Researcher: The target is an Activator of Hsp90 ATPase 1 family protein from the Parcubacteria group, possibly a single domain of it. Its site spans several strands and their surrounding loops.

The target sequence is: MPNRVIHFEIPAEDPEKIVKFYQEVFDWKIKRWEDQDYWLVDNGKMGEYGIGGAIYKKDWMTTVVNTVGVDDVDAYVEKVKAAGGELVRGPMEIPKVGRHAVLKDPEGTLFGIIKPLPM

The starting design, a 78-residue minibinder, is: SPPGFNADASVEQALEASRELKREFSSPEGRLFAPRIASIYLHIIANYAGPEDEEPVERLKDRQARIFGPGWDEEANQ

Backbone model:
């Protein structure tokens, strides 16, 4: 999956309202992870084109957050910095998952990168 | 599905990762990190999965909702 967006996160000030909007317009299946201000978006069948994501309650993060799949997180952190971006969190090895970082583009928009462990 | 993809094995890894993430990132600042990573990994698994893998993927979704649900208790593991 190199260099494609594989996950999206939609911010919401009023998550219940925004969840209802997407359910009504696009028939997205959305499930709240109740202990969290985080709603899983299950918006496609396995094998269909498209990507899934989540909706989250705005906090210090207030924008859409896309996560890009990459083949070398550390190399892309350096590429981002060289291109005028900024490292915000990580890179961090996450046991059983892979390596992840959160960054900003030159206009301050947050995004993530991830290299999952081999499946 | 790619050759060699094992949905049951990947789901089991994702569940264990979800439990570990919730433990490690339980502070207010860390609360969105754990579900974010768990959601990303679920969607990666779902991208590898085919229609034949529906049961294990649905089981992962159900169990993650419990892990990140109200009143999660590691002893009860519900």
């Amino acid at each position: 999956m190199p260099n494609r967006v594989i996950h999206f996160e939609i911010p919401a000030e009023d998550p219940e309202k925004i969840v209802k909007f997407y359910q009504e317009v696009f028939d997205w299946k959305i499930k709240r992870w109740e202990d969290q201000d985080y709603w899983l978006v299950d918006n496609g069948k396995m094998g269909e084109y498209g990507i899934g994501g989540a909706i989250y309650k705005k906090d210090w993060m207030t924008t859409v957050v896309n996560t890009v799949g990459v083949d070398d997180v550390d190399a892309y952190v350096e590429k981002v910095k060289a291109a005028g971006g900024e490292l915000v969190r990580g890179p961090m090895e996450i046991p059983k998952v892979g390596r992840h970082a959160v960054l900003k583009d030159p206009e301050g928009t947050l995004f993530g990168i991830i290299k999952p462990l081999p499946m | 599905s790619p050759p060699g993809f094992n949905a049951d094995a990947s789901v089991e890894q994702a569940l264990e990762a979800s439990r570990e993430l919730k433990r490690e990132f339980s502070s207010p600042e860390g609360r969105l990190f754990a579900p974010r990573i768990a959601s990303i990994y679920l969607h990666i698994i779902a991208n590898y999965a085919g229609p034949e893998d529906e049961e294990p993927v649905e089981r992962l979704k159900d169990r993650q909702a419990r892990i990140f649900g109200p009143g999660w208790d590691e002893e009860a593991n519900q």

Modeller: All structures and binding effects here are computed rather than measured. Each step mutates the parent sequence, meaning the best design so far. At the start, the binder's second helix lies across the target's strands, with helices 1 and 3 meeting the edges of the site.

Researcher: Tell me whether the L21F+E54L variant gains or loses affinity for the target.

Modeller: It loses a great deal of predicted affinity. In the parent sequence, Leu21 in helix 1 rests against target Ile94, and Glu54 in helix 3 against target Met46. The variant cannot be placed reliably, so it is unclear whether the bulkier ring or the lost charge matters more.

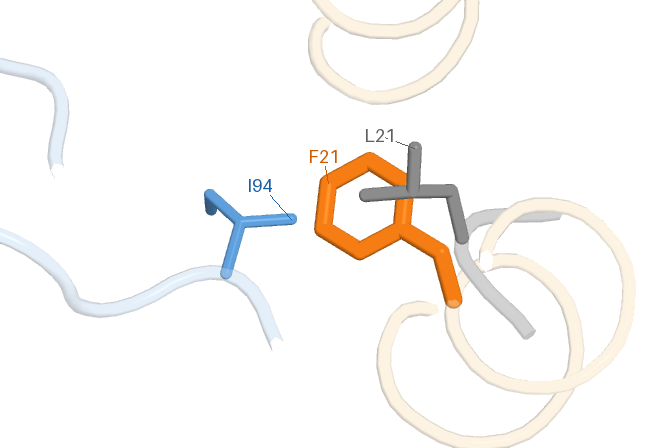
L21F beside target Ile94, with the old side chain gray, the new one orange and the target blue. Dashes in these pictures mark polar contacts in a single prediction; some don't hold up in repeat predictions, and the text doesn't count them.

Researcher: True or false: G4T+E16Y+P35Y+Q64M changes binding very little.

Modeller: False; predicted binding deteriorates. Binder Tyr35 adds a hydrogen bond to target Gln36, Met64 stays against target Trp33, and Thr4 makes no lasting contact. But neutral Tyr16 cannot keep glutamate's salt bridge to target Lys96, and binder Glu20 loses its bridge there too. Those losses may outweigh the new bond.

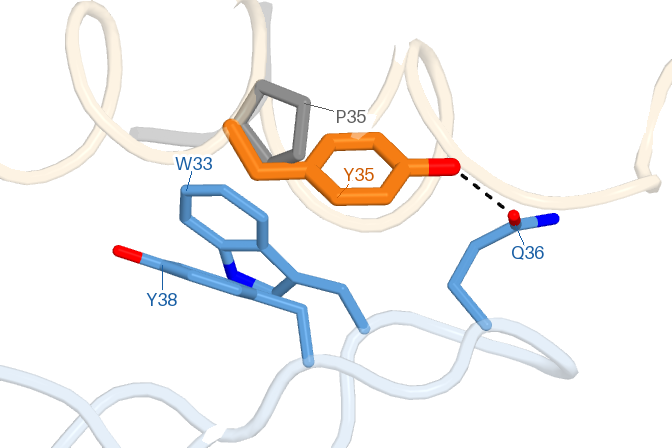
P35Y with target Trp33, Gln36 and Tyr38.

Researcher: Predict the direction in which E20G+R36L+A38F+A49M shifts affinity.

Modeller: Downward; modelled affinity drops sharply, and no dependable complex emerges. The mutations remove the charges that pair binder Glu20 with target Lys96 and binder Arg36 with target Glu9. They also add bulk where alanines meet target Trp33 and Met46. Any of these could contribute.

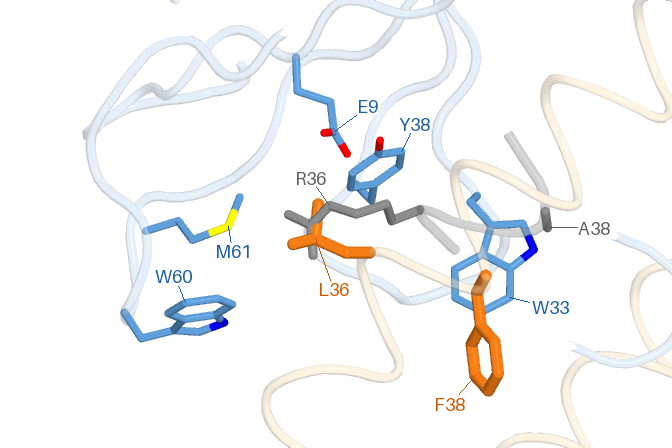
R36L+A38F with target Glu9, Trp33, Tyr38 and Met61.

Researcher: Is R31Q+N47D+K61R+P70L predicted to strengthen or weaken binding?

Modeller: It is predicted to weaken it. Binder Gln31 lacks arginine's hydrogen bond to the target Asp35 backbone, and Asp47 lets go of target Met1. Binder Arg61 preserves the salt bridge to target Asp42, while position 70 moves from target Glu34 to Trp33. The lost contacts are a plausible cause.

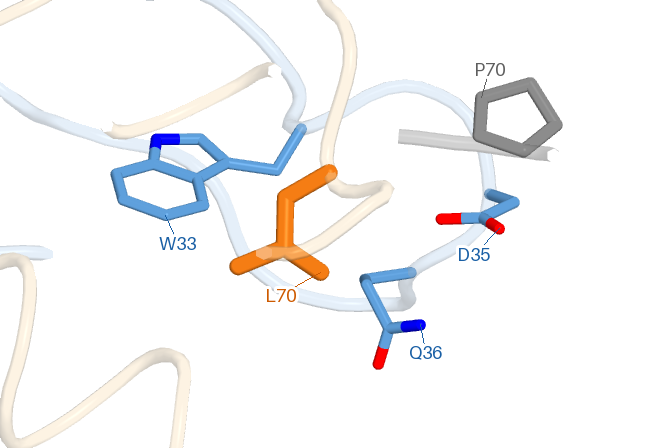
P70L with target Trp33, Asp35 and Gln36, the old binder overlaid on the new pose.

Researcher: Relative to the parent sequence, does F5L+F33S+R36N+F68V lose or gain affinity?

Modeller: It is expected to lose heavily, and its position on the target is uncertain. The binder gives up aromatic rings at Phe5, against target Met119; Phe33, against Arg89, Met92 and Ile94; and Phe68, against Trp33 and Gln36. Smaller replacements probably cover these surfaces poorly, and Asn36 has no charge to offer target Glu9.

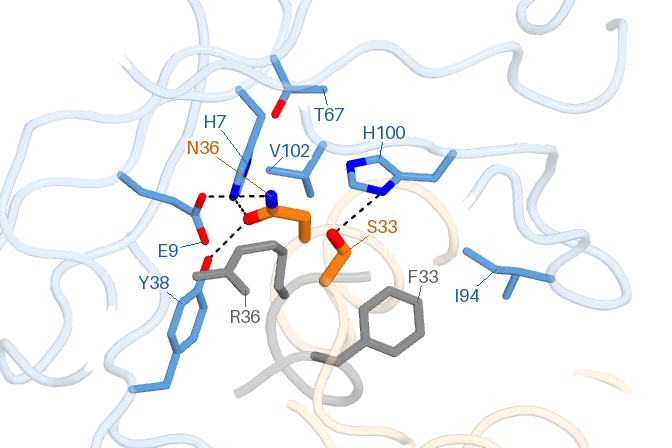
F33S+R36N with target Glu9, Tyr38, Ile94 and His100.

Researcher: Tell me whether L32Q+G69S gains or loses affinity.

Modeller: It gains predicted affinity and becomes the parent sequence. Leu32, early in helix 2, leans on target Tyr38. Glutamine instead lies against target Tyr56 and hydrogen-bonds to the backbones of Asp37 and Lys57, which leucine's side chain cannot do. Binder Ser69, like glycine, only grazes target Glu34 and Asp35. Gln32 is therefore the likelier contributor, though the mutations are not separated.

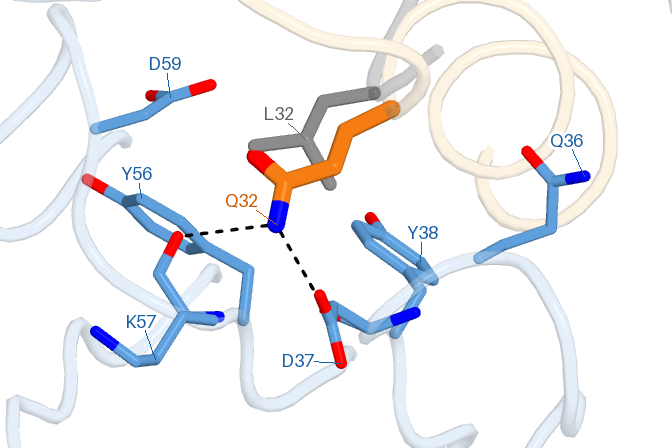
L32Q with target Asp37, Tyr38, Tyr56 and Lys57.

Researcher: True or false: against this new parent sequence, G30I+I44M+G50W+F68V changes binding very little.

Modeller: False; computed binding deteriorates severely, leaving no trustworthy placement. Binder Ile44 sits among target Ile6, Ile114, Pro116 and Met119, where methionine may fit less well. The binder also loses the Phe68 ring, and large residues replacing its glycines could strain their loops.

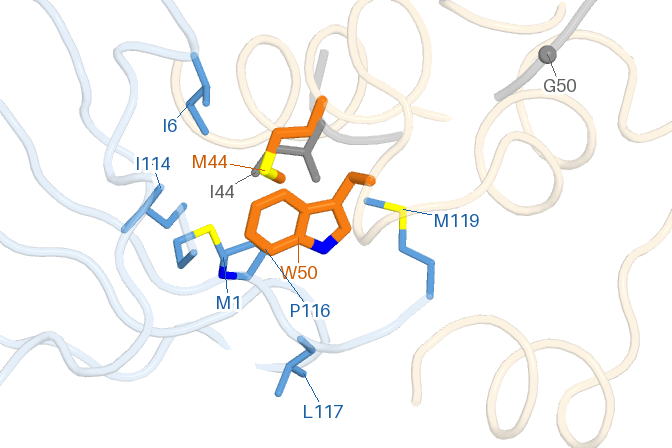
I44M+G50W with target Met1, Ile6, Ile114, Pro116 and Met119.

Researcher: In which direction does A17M+I40A+A46L+D53N shift affinity?

Modeller: Steeply downward, by prediction. Binder Ile40 fills space against target His7, Thr67 and Ile114, so alanine might leave a cavity. Binder Ala17 only brushes the target's Lys96 loop, as Ala46 and Asp53 do target Met46. With no reliable complex for the variant, the cavity remains a guess.

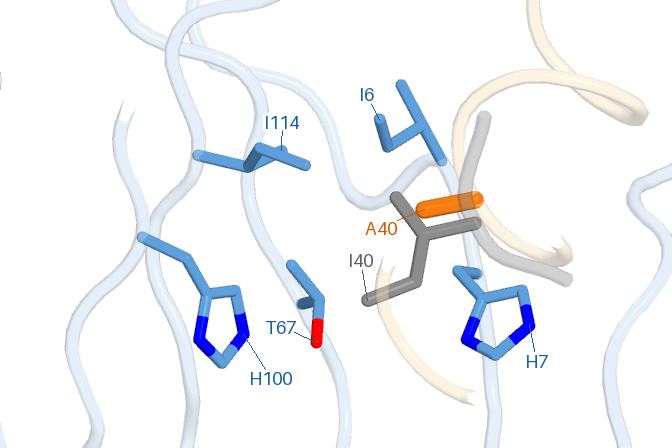
I40A with target His7, Thr67 and Ile114.

Researcher: Is E29R+S39V+I40L+L42F predicted to strengthen or weaken binding?

Modeller: It is predicted to weaken it greatly. Binder Val39 lacks the hydroxyl that bonds serine to target His7, and Arg29 brings positive charge near target Arg89. Binder Gln32 also loses its bonds to the target backbone. Since binder Leu40 and Phe42 retain their packing, the polar changes look more responsible.

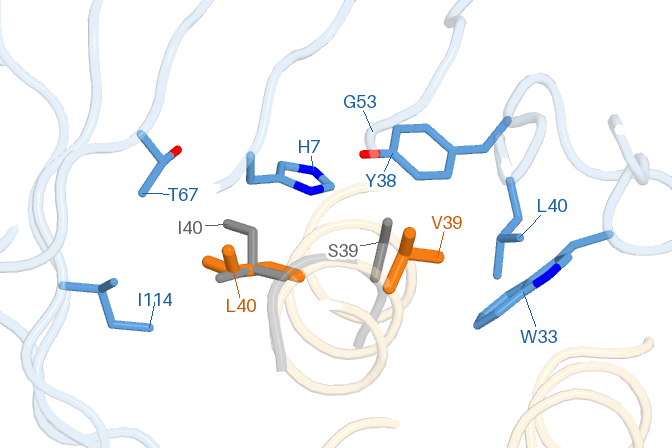
S39V+I40L with target His7, Trp33, Tyr38 and Ile114.

Researcher: Does A17M+R36W+S39M+Y41I lose or gain affinity relative to the parent sequence?

Modeller: It loses much of its modelled affinity, with no credible bound arrangement. Helix 2 gives up the groups linking Arg36 to target Glu9, Ser39 to target His7, and Tyr41 to the target Lys96 backbone. The greasier replacements probably cannot satisfy those partners.

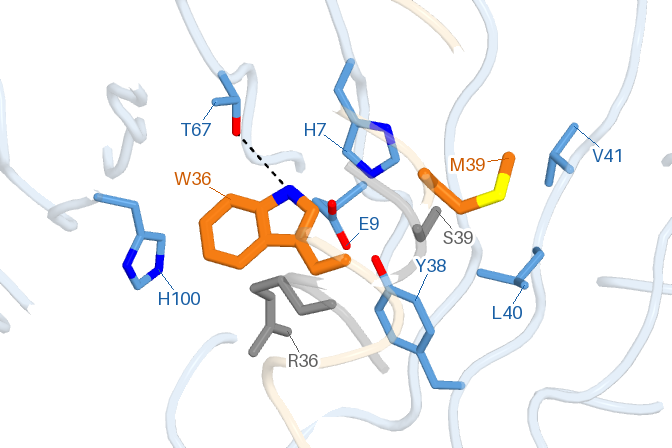
R36W+S39M with target His7, Glu9 and Tyr38.

Researcher: True or false: E29P+G30I+R36Y+D53E changes binding very little.

Modeller: False; predicted binding deteriorates drastically. Tyrosine cannot reproduce binder Arg36's salt bridge to target Glu9, and proline and isoleucine may distort the loop before helix 2. The variant's contacts are too uncertain to confirm either idea.

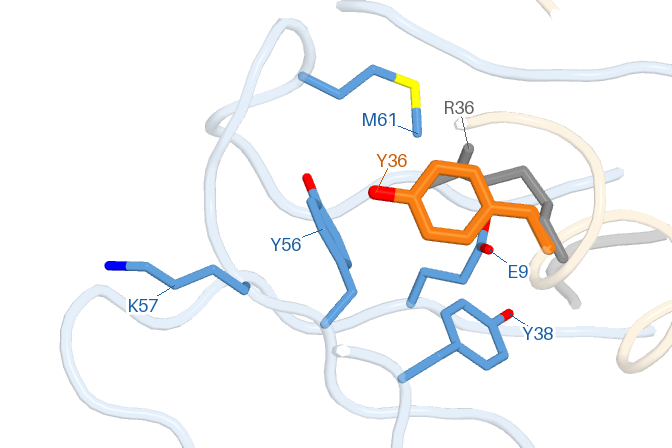
R36Y with target Glu9, Tyr38 and Met61.

Researcher: Predict which way A46R+A65G shifts affinity.

Modeller: Downward; computed affinity drops a long way. Binder Ala46 hardly reaches target Met46, whereas arginine forms a salt bridge with target Asp42 and a hydrogen bond to the Gly44 backbone. However, binder Gly65 gives up alanine's contact with target Lys31, Gln32 loses its backbone partners, and Phe33 leaves target Ile94. Glycine may loosen helix 3, and attractive new contacts need not mean a better interface overall.

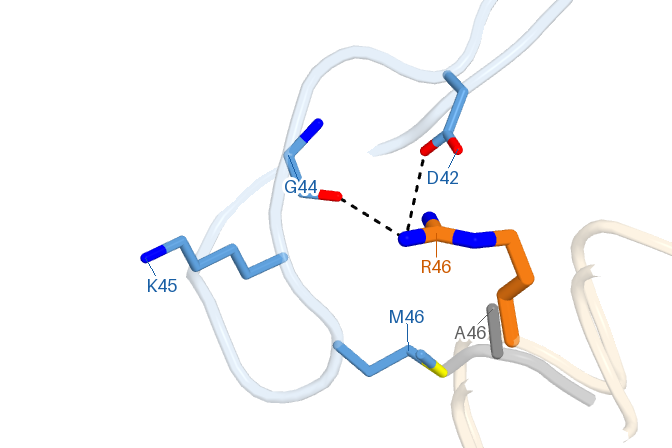
A46R with target Asp42, Gly44 and Met46.

Researcher: Is Q64Y+F68M predicted to strengthen or weaken binding?

Modeller: It is predicted to weaken it substantially. Both positions still touch target Trp33, but Met68 lacks phenylalanine's packing against target Gln36 and exchanges backbone bonds with Glu34 and Asp35 for one with Gln36. Binder Gln13 and Glu20 also lose their links to target Lys96, suggesting a wider shift in fit.

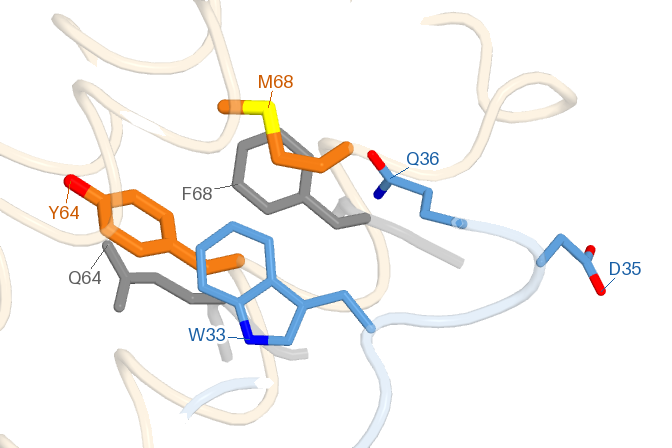
Q64Y+F68M with target Trp33, Asp35 and Gln36.

Researcher: Compared with the parent sequence, does F25D+E29Y+V57L+S69H lose or gain affinity?

Modeller: Neither; predicted affinity is about the same, so the parent sequence stays. Binder Asp25 abandons phenylalanine's contact with target Met92, while Tyr29 spreads over target Arg89, Gly90, Met92 and Val102 and bonds to the His100 backbone. Binder Leu57 still meets target Met46, and His69 settles against Glu34. Elsewhere, binder Leu21 and Phe33 lose some packing, so gains and losses may cancel.

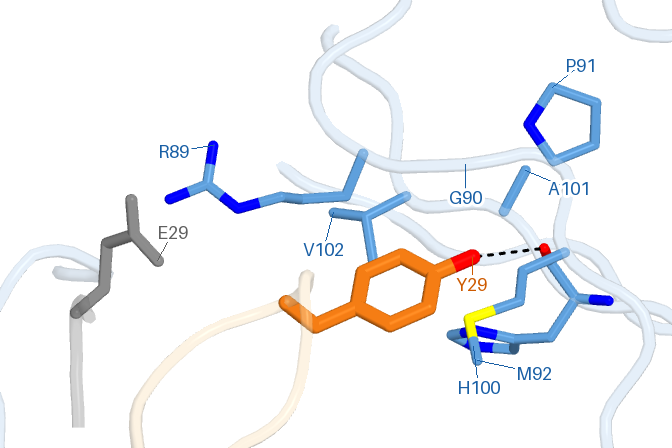
E29Y with target Arg89, Met92, His100 and Val102, the old binder overlaid on the new pose.

Researcher: Tell me whether Q13M+E54Q gains or loses affinity.

Modeller: It is expected to lose affinity. Met13 in helix 1 still touches target Lys96 but cannot make glutamine's hydrogen bond to its backbone. Binder Gln54 keeps the contact with target Met46. The missing bond is the visible explanation, although removing the charge at position 54 could matter too.

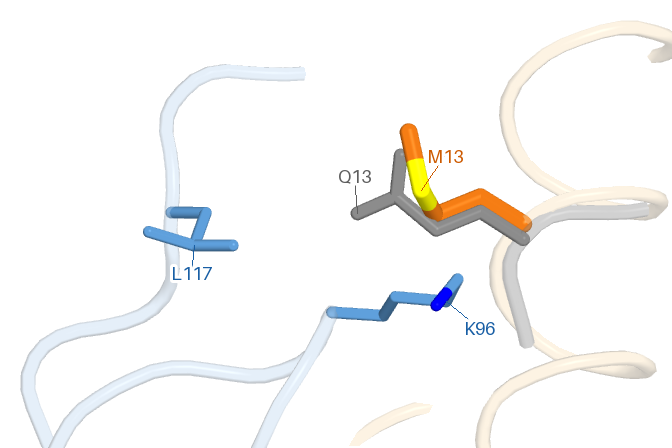
Q13M with target Lys96 and Leu117.

Researcher: True or false: E29S+D53E changes binding very little.

Modeller: False; modelled binding deteriorates sharply, and the binder has no clear placement. Its loop residues Glu29 and Asp53 merely skim target Trp60 and Met46, respectively, so the contacts do not explain this result.

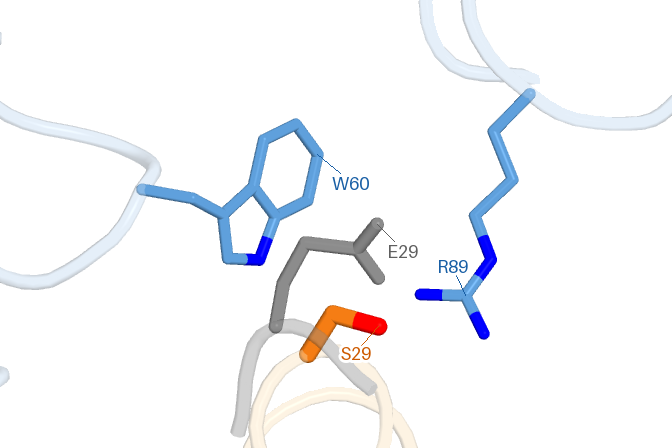
E29S with target Trp60 and Arg89.

Researcher: Predict the direction in which R36A+S39I shifts affinity.

Modeller: Downward; predicted affinity falls steeply, without a convincing complex. Alanine removes binder Arg36's bridge to target Glu9 and the long chain lying against Tyr38 and Met61. Isoleucine puts branched bulk where binder Ser39 bonds to target His7. At least one of these binder residues appears important, but their shares cannot be separated.

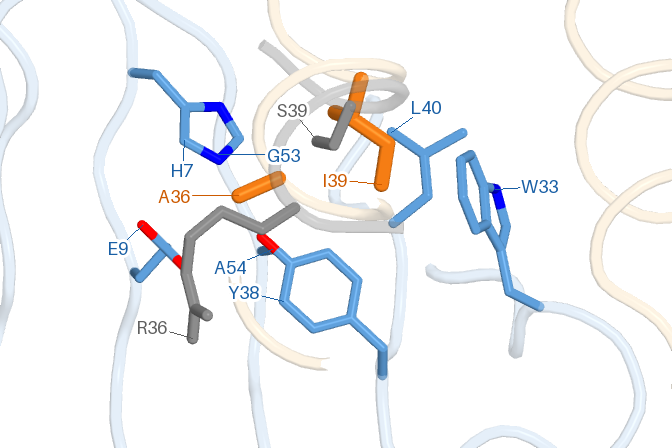
R36A+S39I with target His7, Glu9, Trp33 and Tyr38.

Researcher: Is E20D+G30E+A46R+A65G predicted to strengthen or weaken binding?

Modeller: It is predicted to strengthen it, and all four mutations are kept. Binder Glu30 forms a salt bridge with target Arg89, where glycine has no stable contact. Binder Asp20 preserves the bridge to target Lys96, and Glu16 regains its own. Arg46 again engages target Asp42 and Gly44, while Gly65 has little contact.

A46R+A65G alone fares far worse on the same parent sequence, so E20D+G30E makes the difference. The new pairing with Arg89 is a plausible reason, but neither mutation is isolated.

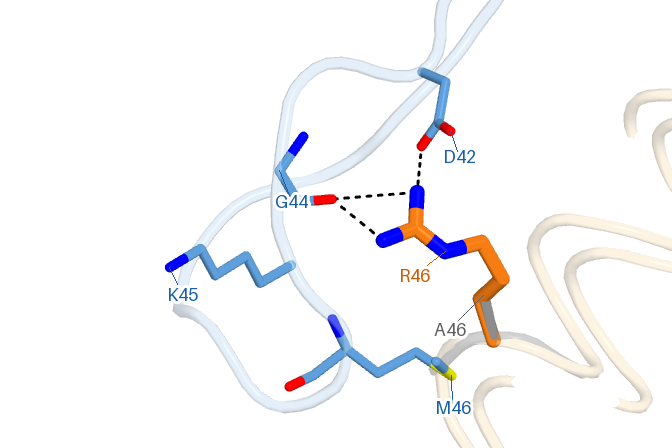
A46R with target Asp42, Gly44, Lys45 and Met46.

Researcher: Which design is best overall?

Modeller: The one carrying E20D+G30E+L32Q+A46R+A65G+G69S, which is predicted to bind far better than the start, with a confidently modelled interface.

Its sequence is: SPPGFNADASVEQALEASRDLKREFSSPEERQFAPRIASIYLHIIRNYAGPEDEEPVERLKDRQGRIFSPGWDEEANQ

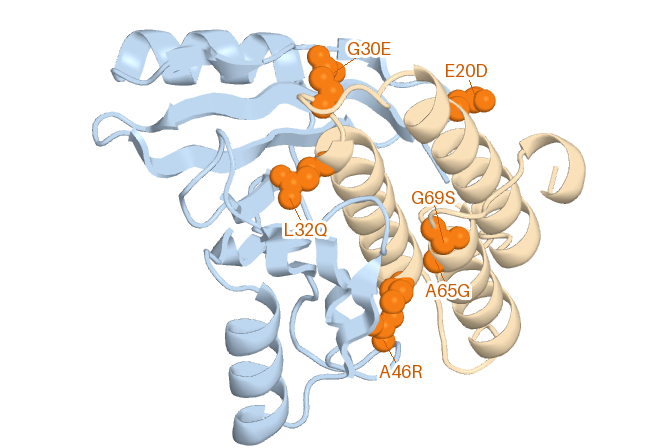
The final complex, with the target pale blue, the binder pale orange and side chains that differ from the start as orange spheres.

Researcher: What does this target want from a binder?

Modeller: The predictions favor a central helix mixing polar and hydrophobic side chains. Binder Arg36 supplies a long positive chain for target Glu9, Ser39 a small hydroxyl for target His7, and Gln32, Tyr41 and His43 hydrogen bonds to the target backbone. Binder Ile37, Ile40 and Ile44 provide branched hydrophobic packing, flanked by aromatic Phe33 at target Met92 and Phe68 at target Trp33.

Around the rim, they favor complementary charges: acids at binder positions 16 and 20 for target Lys96, an acid at 30 for target Arg89, and bases at 46 and 61 for target Asp42. Arg46 with Gly65, however, is favored only alongside Asp20 and Glu30.

They disfavor designs that replace the binder's central polar residues with hydrophobic ones, shrink Ile40, remove the Phe68 ring or put positive charge beside target Arg89. Designs altering binder Asp53 also fare badly, for unclear reasons. Because every step combines mutations, these preferences are firmer for the combinations than for any single residue.